Tuning a nanobody against a putative quinol monooxygenase

The starting design is a 122-residue nanobody that rests its CDR2 against a helix of its target and runs its CDR3 along a neighbouring loop and strand. The target is a putative quinol monooxygenase from Hyphomicrobiales, possibly just one domain of it. Nothing here has been tested at the bench: the structures and the effects on binding are all computed predictions.

Target sequence: VTQIHSASRRDHYRPVSGGAKMSSPTQPETYVITFHVFPDQVSRFRALLDPVLDAMRHEQTFVRSTLHVDPERRNVFQLHETWTDRENVLNVQLNRPYRAAWHENLDALLVEPRHVAIWTVARSD

Starting nanobody: QVQLVESGGGLVQPGGSLRLSCAASGFTLPILYMGWYRQAPGKQRELVARFTRRGITIYADSVKGRFTISGDNAKNTVYLQMNSLKPEDTAVYYCNAVSGDWNGYTSPENYWGQGTQVTVSS

The predicted pose of the binder on its target:
């Protein structure tokens, strides 16, 4: 597994009267990841990504994910992933074996490096 | 300080060969891939070839079968063997390196060399 180095059950979307998860932040974080995929690699991109998304939704620290596609550029995707525990993401989730094929192949699929931004969830409905 | 040191460009006749090399140093995060882009006058910069940390190679259609990218991961060095050169290959060739934690939730860093001229002319 290619280690990308160094990086939960939902608590923050519910009213919590002092019952926040231990060590987790009191607010979940959303990772917004933009991928510019070579046009002839879109099917392979999905074939590698979809199994990761299928598996990760069962993780205890997972909240939600949404994969968007640019309506005018069908080879541009944006993934929004919300997790409750940054340390769990960095130290556990990135090392999951089910991410291995995705990690090993992603650099060959992209026109340019992915862009990542991290936001704290202020409200979700 | 990150450095990309390029060599191997020059003037060559059509049908000739050149070998470019690019050595990377000064990175504090792993290099995820290295490669070569080129830019001819009046054109946009385009990918020529890429070599990933896992040894996967990518080529532009216009160079497949003529150019070969290879790497020495122990030395953070990438090579581009350019055979059967054509006037259309005339351009400034730029070494590119991208570094970062693979699937860390930060954006990788994108670095460029100063470029080396390749001119294919009779």

Residues are numbered sequentially along each chain, without an antibody numbering scheme. The binder's Arg50 hydrogen bonds to the backbone of target Asp107, Leu110 and Val111, where the helix gives way to the loop. Binder Val98, Pro108 and Asn110 gather around target Pro113, while framework residue Leu47 meets target Phe38. Each design is made from and compared with the reference, meaning the best design so far.

Binder Tyr33, in CDR1, rests against target Asp107. Would Y33D be worth keeping?

Result: No, predicted binding declines sharply. The variant cannot be placed on the target with confidence, so its contacts are unknown. A likely reason is that it trades a broad aromatic surface for a negative charge next to a negative target side chain.

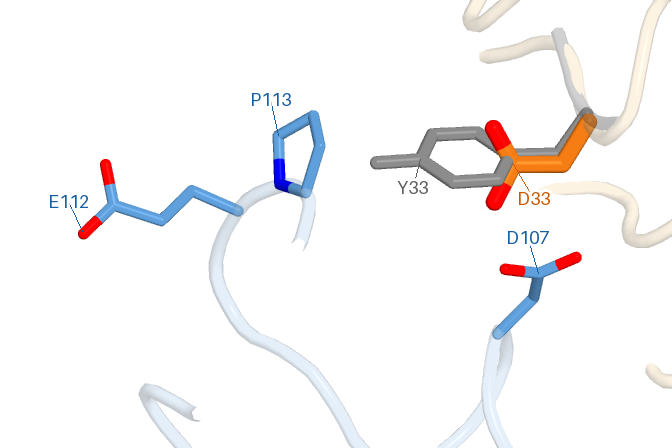
Y33D laid onto the reference pose, with the old side chain gray, the new one orange, and target Asp107, Glu112 and Pro113 blue. Each close-up shows one of several predicted models, with close polar atoms joined by dashes; a bond that most other predictions lack is treated as absent in the text.

Binder Thr106, in CDR3, only grazes target Arg114 and Val116. Is the T106L design a stronger binder?

Result: No, it is predicted to be weaker. Leucine still only brushes Val116, and the nanobody shifts. Binder Trp102 gains target Arg114, but binder Thr52 and Ile56 lose target Asp107 and Asn105, respectively. The extra bulk seems to disturb the fit without finding a pocket.

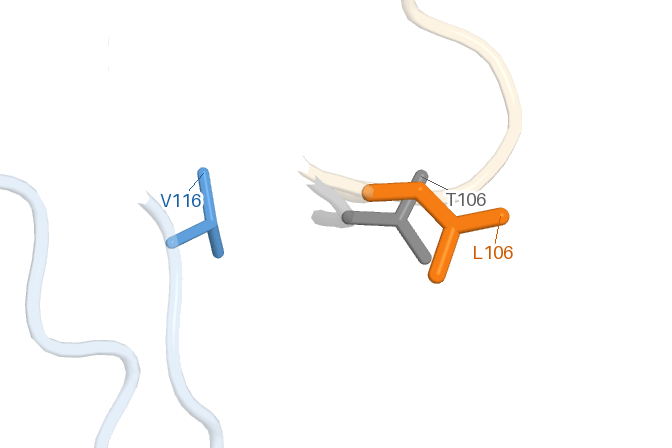
T106L beside target Val116.

Binder Arg54, in CDR2, lies against target Glu104 and forms a salt bridge with it. How would a design carrying R54G fare?

Result: Likely on par with the reference, which stays in place. The pose adjusts and glycine hardly reaches Glu104. The salt bridge apparently contributes little overall, as often happens when water competes for both charges.

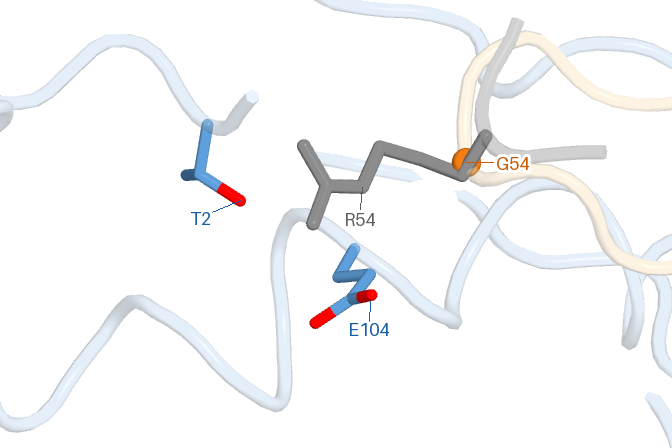
R54G with target Thr2 and Glu104.

Binder Ile58, also in CDR2, sits against Ala108 on the target helix. Is I58V a favourable substitution?

Result: It is predicted to be neutral, and is not kept. Valine still reaches Ala108, so a smaller branched side chain seems sufficient. As the pose shifts, binder Tyr105 exchanges target Glu81, Val89 and Leu94 for Ile118, binder Ser107 meets target His115, and binder Asp61 nears the like-charged target Asp40. These changes may offset one another.

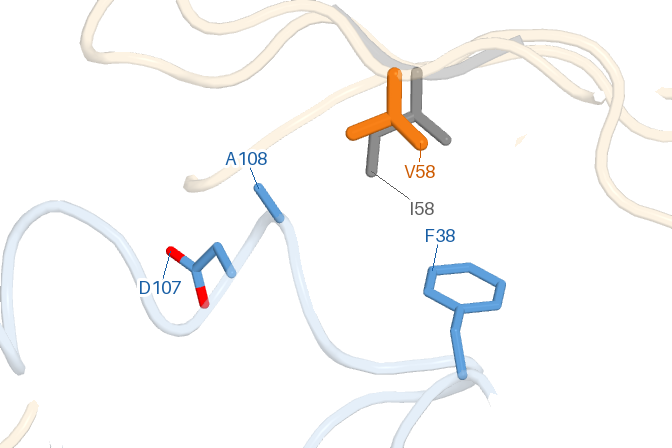
I58V with target Phe38, Asp107 and Ala108.

Binder Ser107, in CDR3, hydrogen bonds to the backbone of Val116 in the target strand. Is S107N worth adopting?

Result: Not especially; predicted binding barely changes, and serine stays. Asparagine preserves the bond and adds contact with target His115 and Val116. The bond may matter more than the added surface.

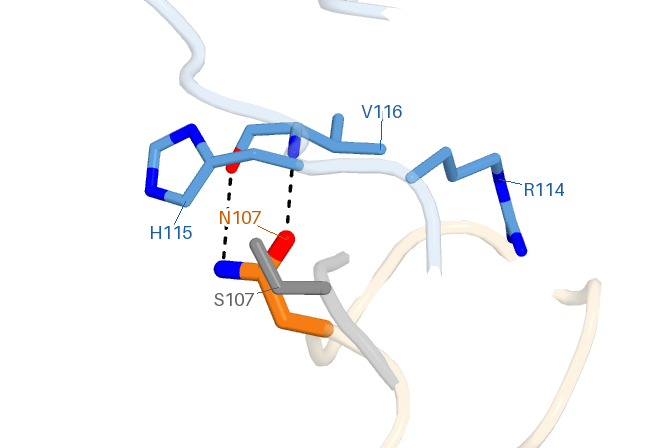
S107N alongside target Arg114, His115 and Val116.

Binder Tyr105, in CDR3, touches target Tyr31, Ile33, Val89, Leu94 and Glu81, and hydrogen bonds to that glutamate. Does Y105I make a stronger binder?

Result: Yes, stronger in the prediction, and this design becomes the reference. Isoleucine keeps target Tyr31 and now meets Arg86, Leu90 and Ile118. A compact, branched hydrocarbon probably suits this largely nonpolar patch between helix and strands well enough to outweigh the lost hydrogen bond.

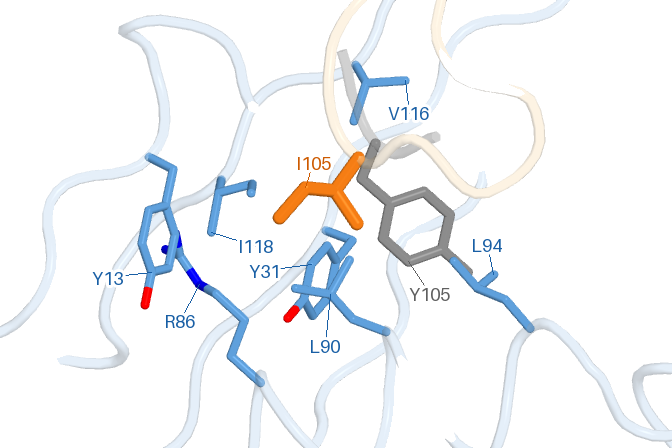
Y105I among target residues including Tyr31, Arg86, Leu90 and Ile118.

With Ile105 in place, binder Thr106 makes only glancing contact with target Val116. How would T106S compare with the reference?

Result: Likely about level, so threonine remains. Serine lightly brushes target Arg114 and Val116. The methyl group it lacks appears to do little at the interface.

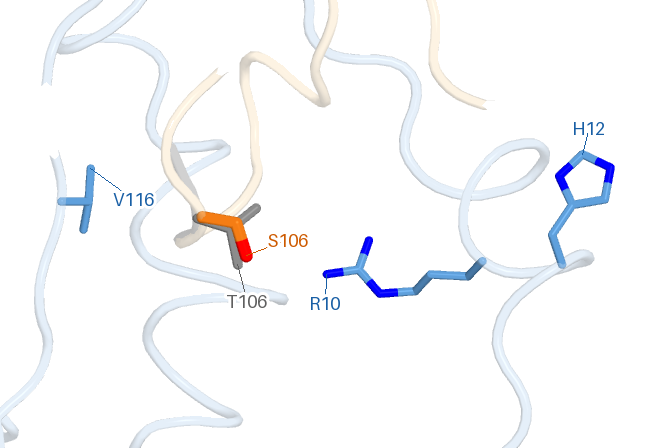
T106S with target Arg10, His12 and Val116.

In the reference's CDR1, Leu29 leans on target Arg10 and Tyr33 on target Asp107. Are L29Y and Y33V favourable together?

Result: No, the pair is predicted to be strongly unfavourable. Binder Tyr29 scarcely reaches target His5, while Val33 touches target Asp107 and Ala108. The nanobody moves, its Arg54 gaining a salt bridge to target Glu104 and its Ile58 meeting target Leu109, but its Thr52 leaves Asp107. Losing the ring at position 33 would fit the Y33D result, although either substitution could be responsible.

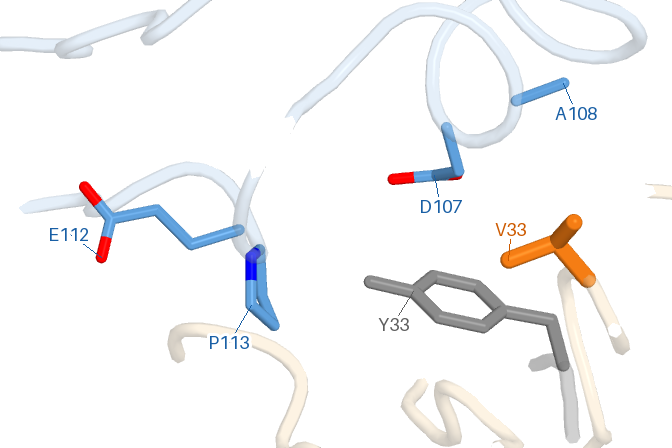
Y33V with target Asp107, Ala108, Glu112 and Pro113.

Binder Arg50, in CDR2, touches target Phe38 besides bonding to the backbone of Asp107, Leu110 and Val111. Would R50K be worth keeping?

Result: No, predicted binding falls steeply, and no reliable placement emerges. Lysine keeps the charge, so geometry is the likely problem. Arginine's flat guanidinium group can donate hydrogen bonds across a spread of backbone oxygens that lysine's single amino group would struggle to span.

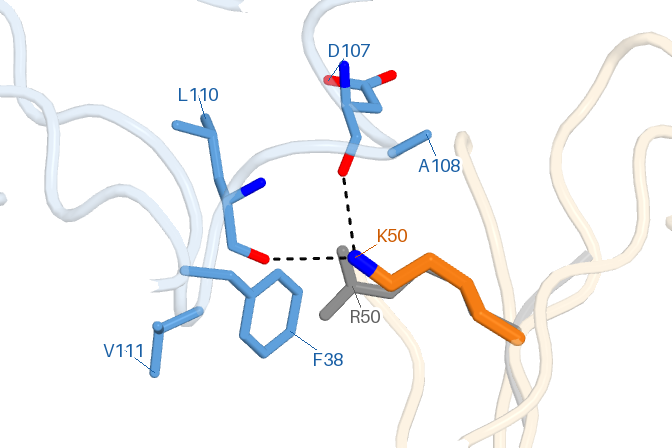
R50K with target Phe38, Asp107, Ala108, Leu110 and Val111.

Binder Pro108, in CDR3, nestles against target Pro113 and Arg114. Is the P108F design a stronger binder?

Result: No, it is predicted to be much weaker, and its position on the target is uncertain. Proline is compact and restrains the backbone, so a large ring here may both crowd the target loop and loosen CDR3.

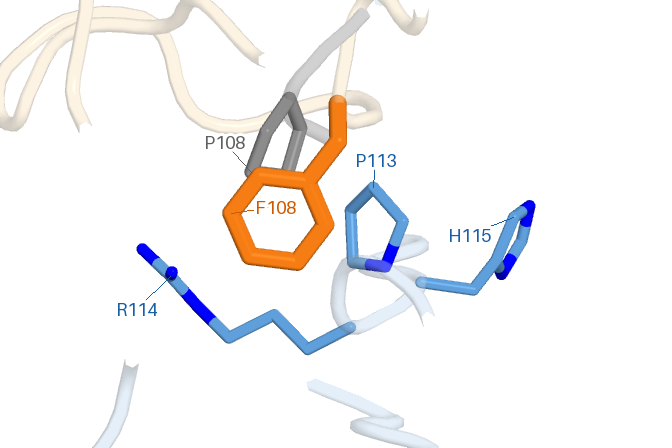
P108F laid onto the reference pose beside target Pro113, Arg114 and His115.

Binder Pro30, in CDR1, has no consistent target contact, while Trp102, in CDR3, touches target Ile4. How would a design with P30V and W102Y fare?

Result: Likely worse than the reference. The pose changes, and neither new residue holds a contact with the target. The cost could come from the lost tryptophan contact or from a more flexible CDR1; this design cannot separate them.

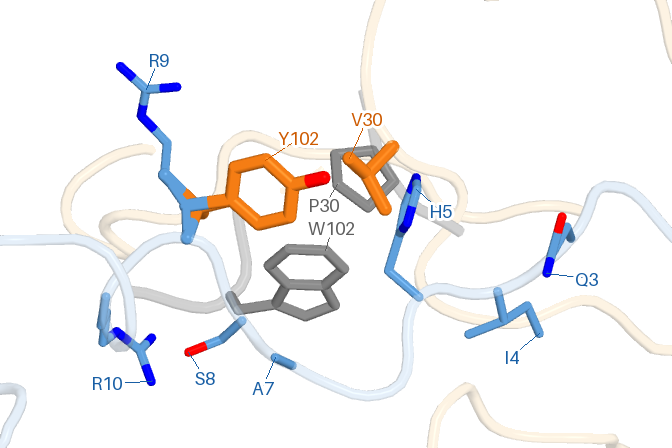
P30V and W102Y with target residues including Gln3, Ile4, His5 and Arg10.

In the current reference, binder Arg54 touches target Glu104 without a salt bridge. Is R54H a favourable substitution?

Result: Yes, it is predicted to be strongly favourable, and it joins Ile105 in the new reference. Histidine lies against Glu104 and hydrogen bonds to its backbone. Since glycine did about as well as arginine, the gain probably comes from something histidine adds, such as a short polar ring fitting closely against the helix.

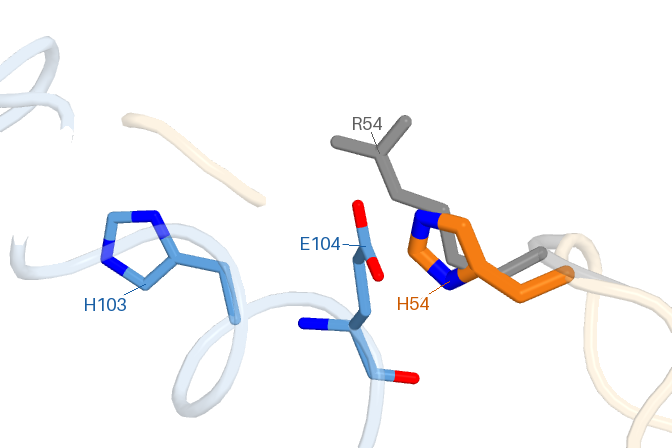
R54H beside target His103 and Glu104.

Binder Pro108 still rests on target Pro113 and Arg114. Is P108E worth adopting?

Result: No, predicted binding declines greatly. Glutamate forms a salt bridge with Arg114 but also comes close to the negative target Asp107. Repulsion and the loss of proline's shape plausibly outweigh the new pairing.

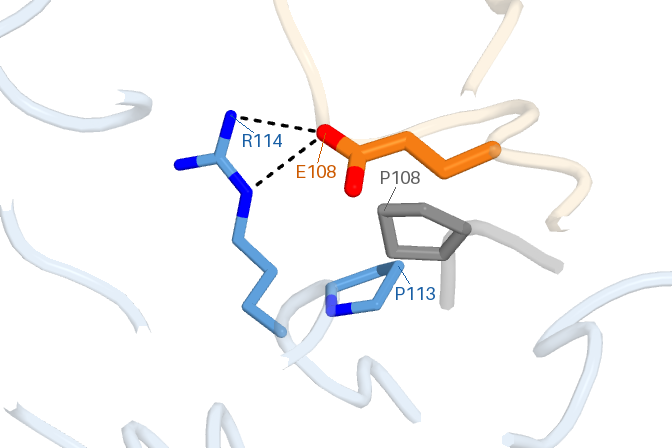
P108E beside target Pro113 and Arg114.

The same binder proline, against target Pro113 and Arg114, can also be exchanged for phenylalanine with His54 present. Does P108F make a stronger binder in this setting?

Result: No, it is again predicted to be far weaker. This time the ring reaches both target residues, but in a shifted pose. Binder Ser107 loses its bond to target Val116, binder Asn103 and Asn110 lose target Leu94 and Pro113, and binder Asp61 approaches target Asp40. Making room for the ring appears to disrupt the surrounding CDR3 contacts.

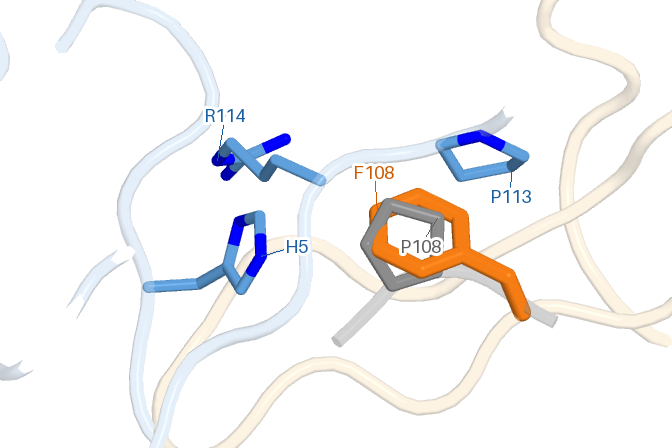
P108F with target His5, Pro113 and Arg114.

Binder Arg50 touches target Phe38 and bonds to the backbone of Asp107, Leu110 and Val111, while binder Ser107 bonds to that of target Val116. How would R50L and S107H fare together?

Result: Likely far worse than the reference. No dependable pose is found. Leucine's side chain cannot make arginine's hydrogen bonds, and R50K makes that loss the leading suspect, but the histidine's own effect is unknown.

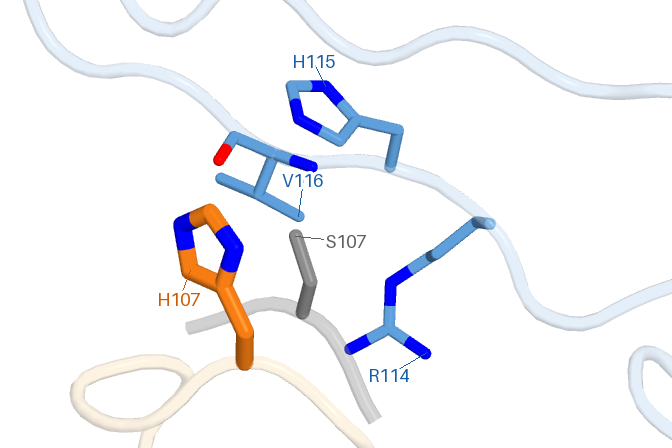
S107H laid onto the reference pose beside target Arg114, His115 and Val116.

Binder Ser107 meets the target through its hydrogen bond to the Val116 backbone. Is S107M favourable?

Result: No, it is predicted to be unfavourable. Methionine touches target His115 but gives up the bond, and binder Trp102 loses contact with target His103. Asparagine kept the bond at no apparent cost, which suggests that this position needs a hydrogen-bonding side chain.

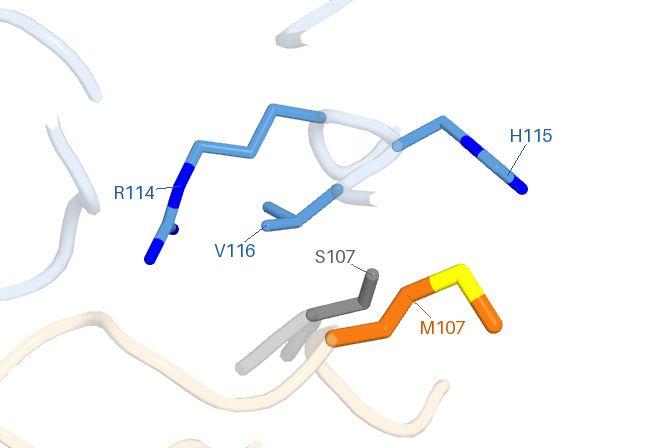
S107M alongside target Arg114, His115 and Val116.

Binder Asp101, in CDR3, has no persistent target contact in the reference. Would D101N be worth keeping?

Result: Not especially; predicted binding hardly moves, and aspartate stays. Asparagine skims target Arg114, binder Gly104 gains a backbone hydrogen bond to that arginine, and binder Arg50 loses touch with target Phe38. The charge at position 101 seems unimportant.

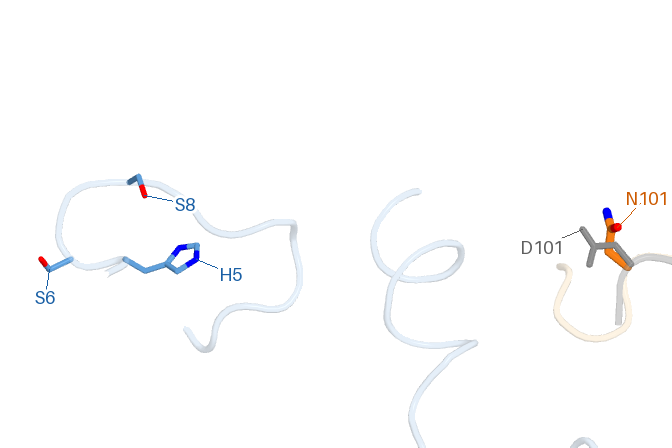
D101N with target His5, Ser6 and Ser8.

Binder Trp102 now lies against target Gln3 and His103, and binder Ser107 still bonds to the backbone of target Val116. Do W102R and S107T together make a stronger binder?

Result: Yes, the pair is predicted to be stronger and is carried forward. Threonine keeps the bond and adds contact with target His115, while arginine finds no stable partner. Binder Asn103 moves from target Leu94 to His103, and binder Gly104 gains a backbone hydrogen bond to target Arg114. CDR3 may sit better as a whole, but neither substitution can be credited alone, especially as S107N also reached His115 without benefit.

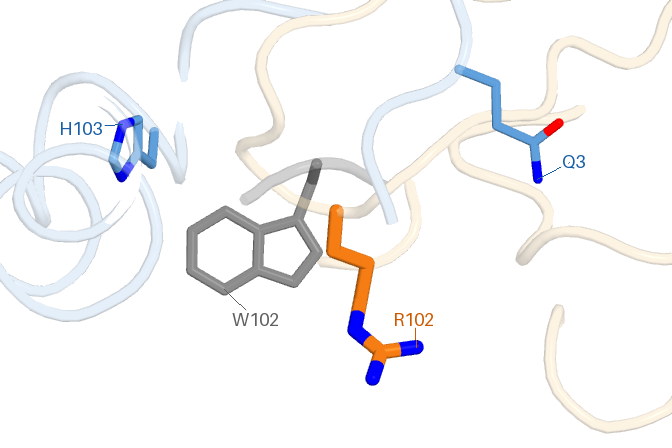
W102R with target Gln3 and His103.

That design is the best overall. It carries R54H, W102R, Y105I and S107T, has a confidently modelled interface, and is predicted to bind far better than the starting nanobody.

Final nanobody: QVQLVESGGGLVQPGGSLRLSCAASGFTLPILYMGWYRQAPGKQRELVARFTRHGITIYADSVKGRFTISGDNAKNTVYLQMNSLKPEDTAVYYCNAVSGDRNGITTPENYWGQGTQVTVSS

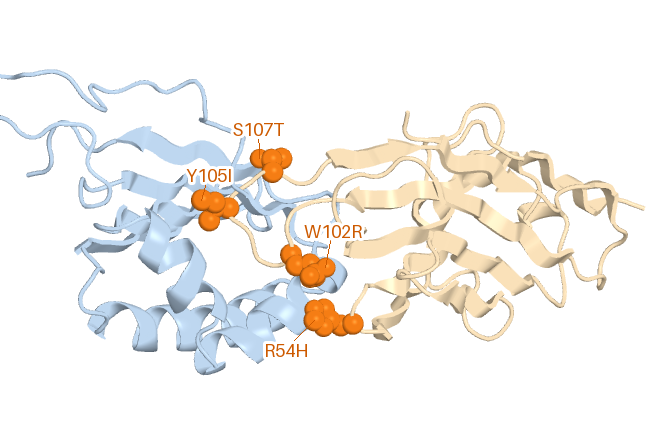
The final complex, with the target pale blue, the binder pale orange and the side chains that differ from the start as orange spheres.

The predictions favour a binder that holds the target's backbone along the helix, loop and strand from Glu104 to Val116. At the helix, that means arginine at binder position 50, tyrosine at 33 and histidine at 54. His54's backbone bond is absent from the final model, so that bond may not fully explain its benefit. In CDR3, they favour a branched hydrophobic residue at 105, proline at 108 and a small hydrogen-bonding residue at 107, with threonine doing best when paired with Arg102. Binder positions 58, 101 and 106 tolerate conservative substitutions.

The same predictions argue against replacing binder Arg50 even with lysine, placing acidic side chains near target Asp107, adding bulk at binder positions 106 or 108, and trading the hydrogen bond at binder position 107 for nonpolar contact.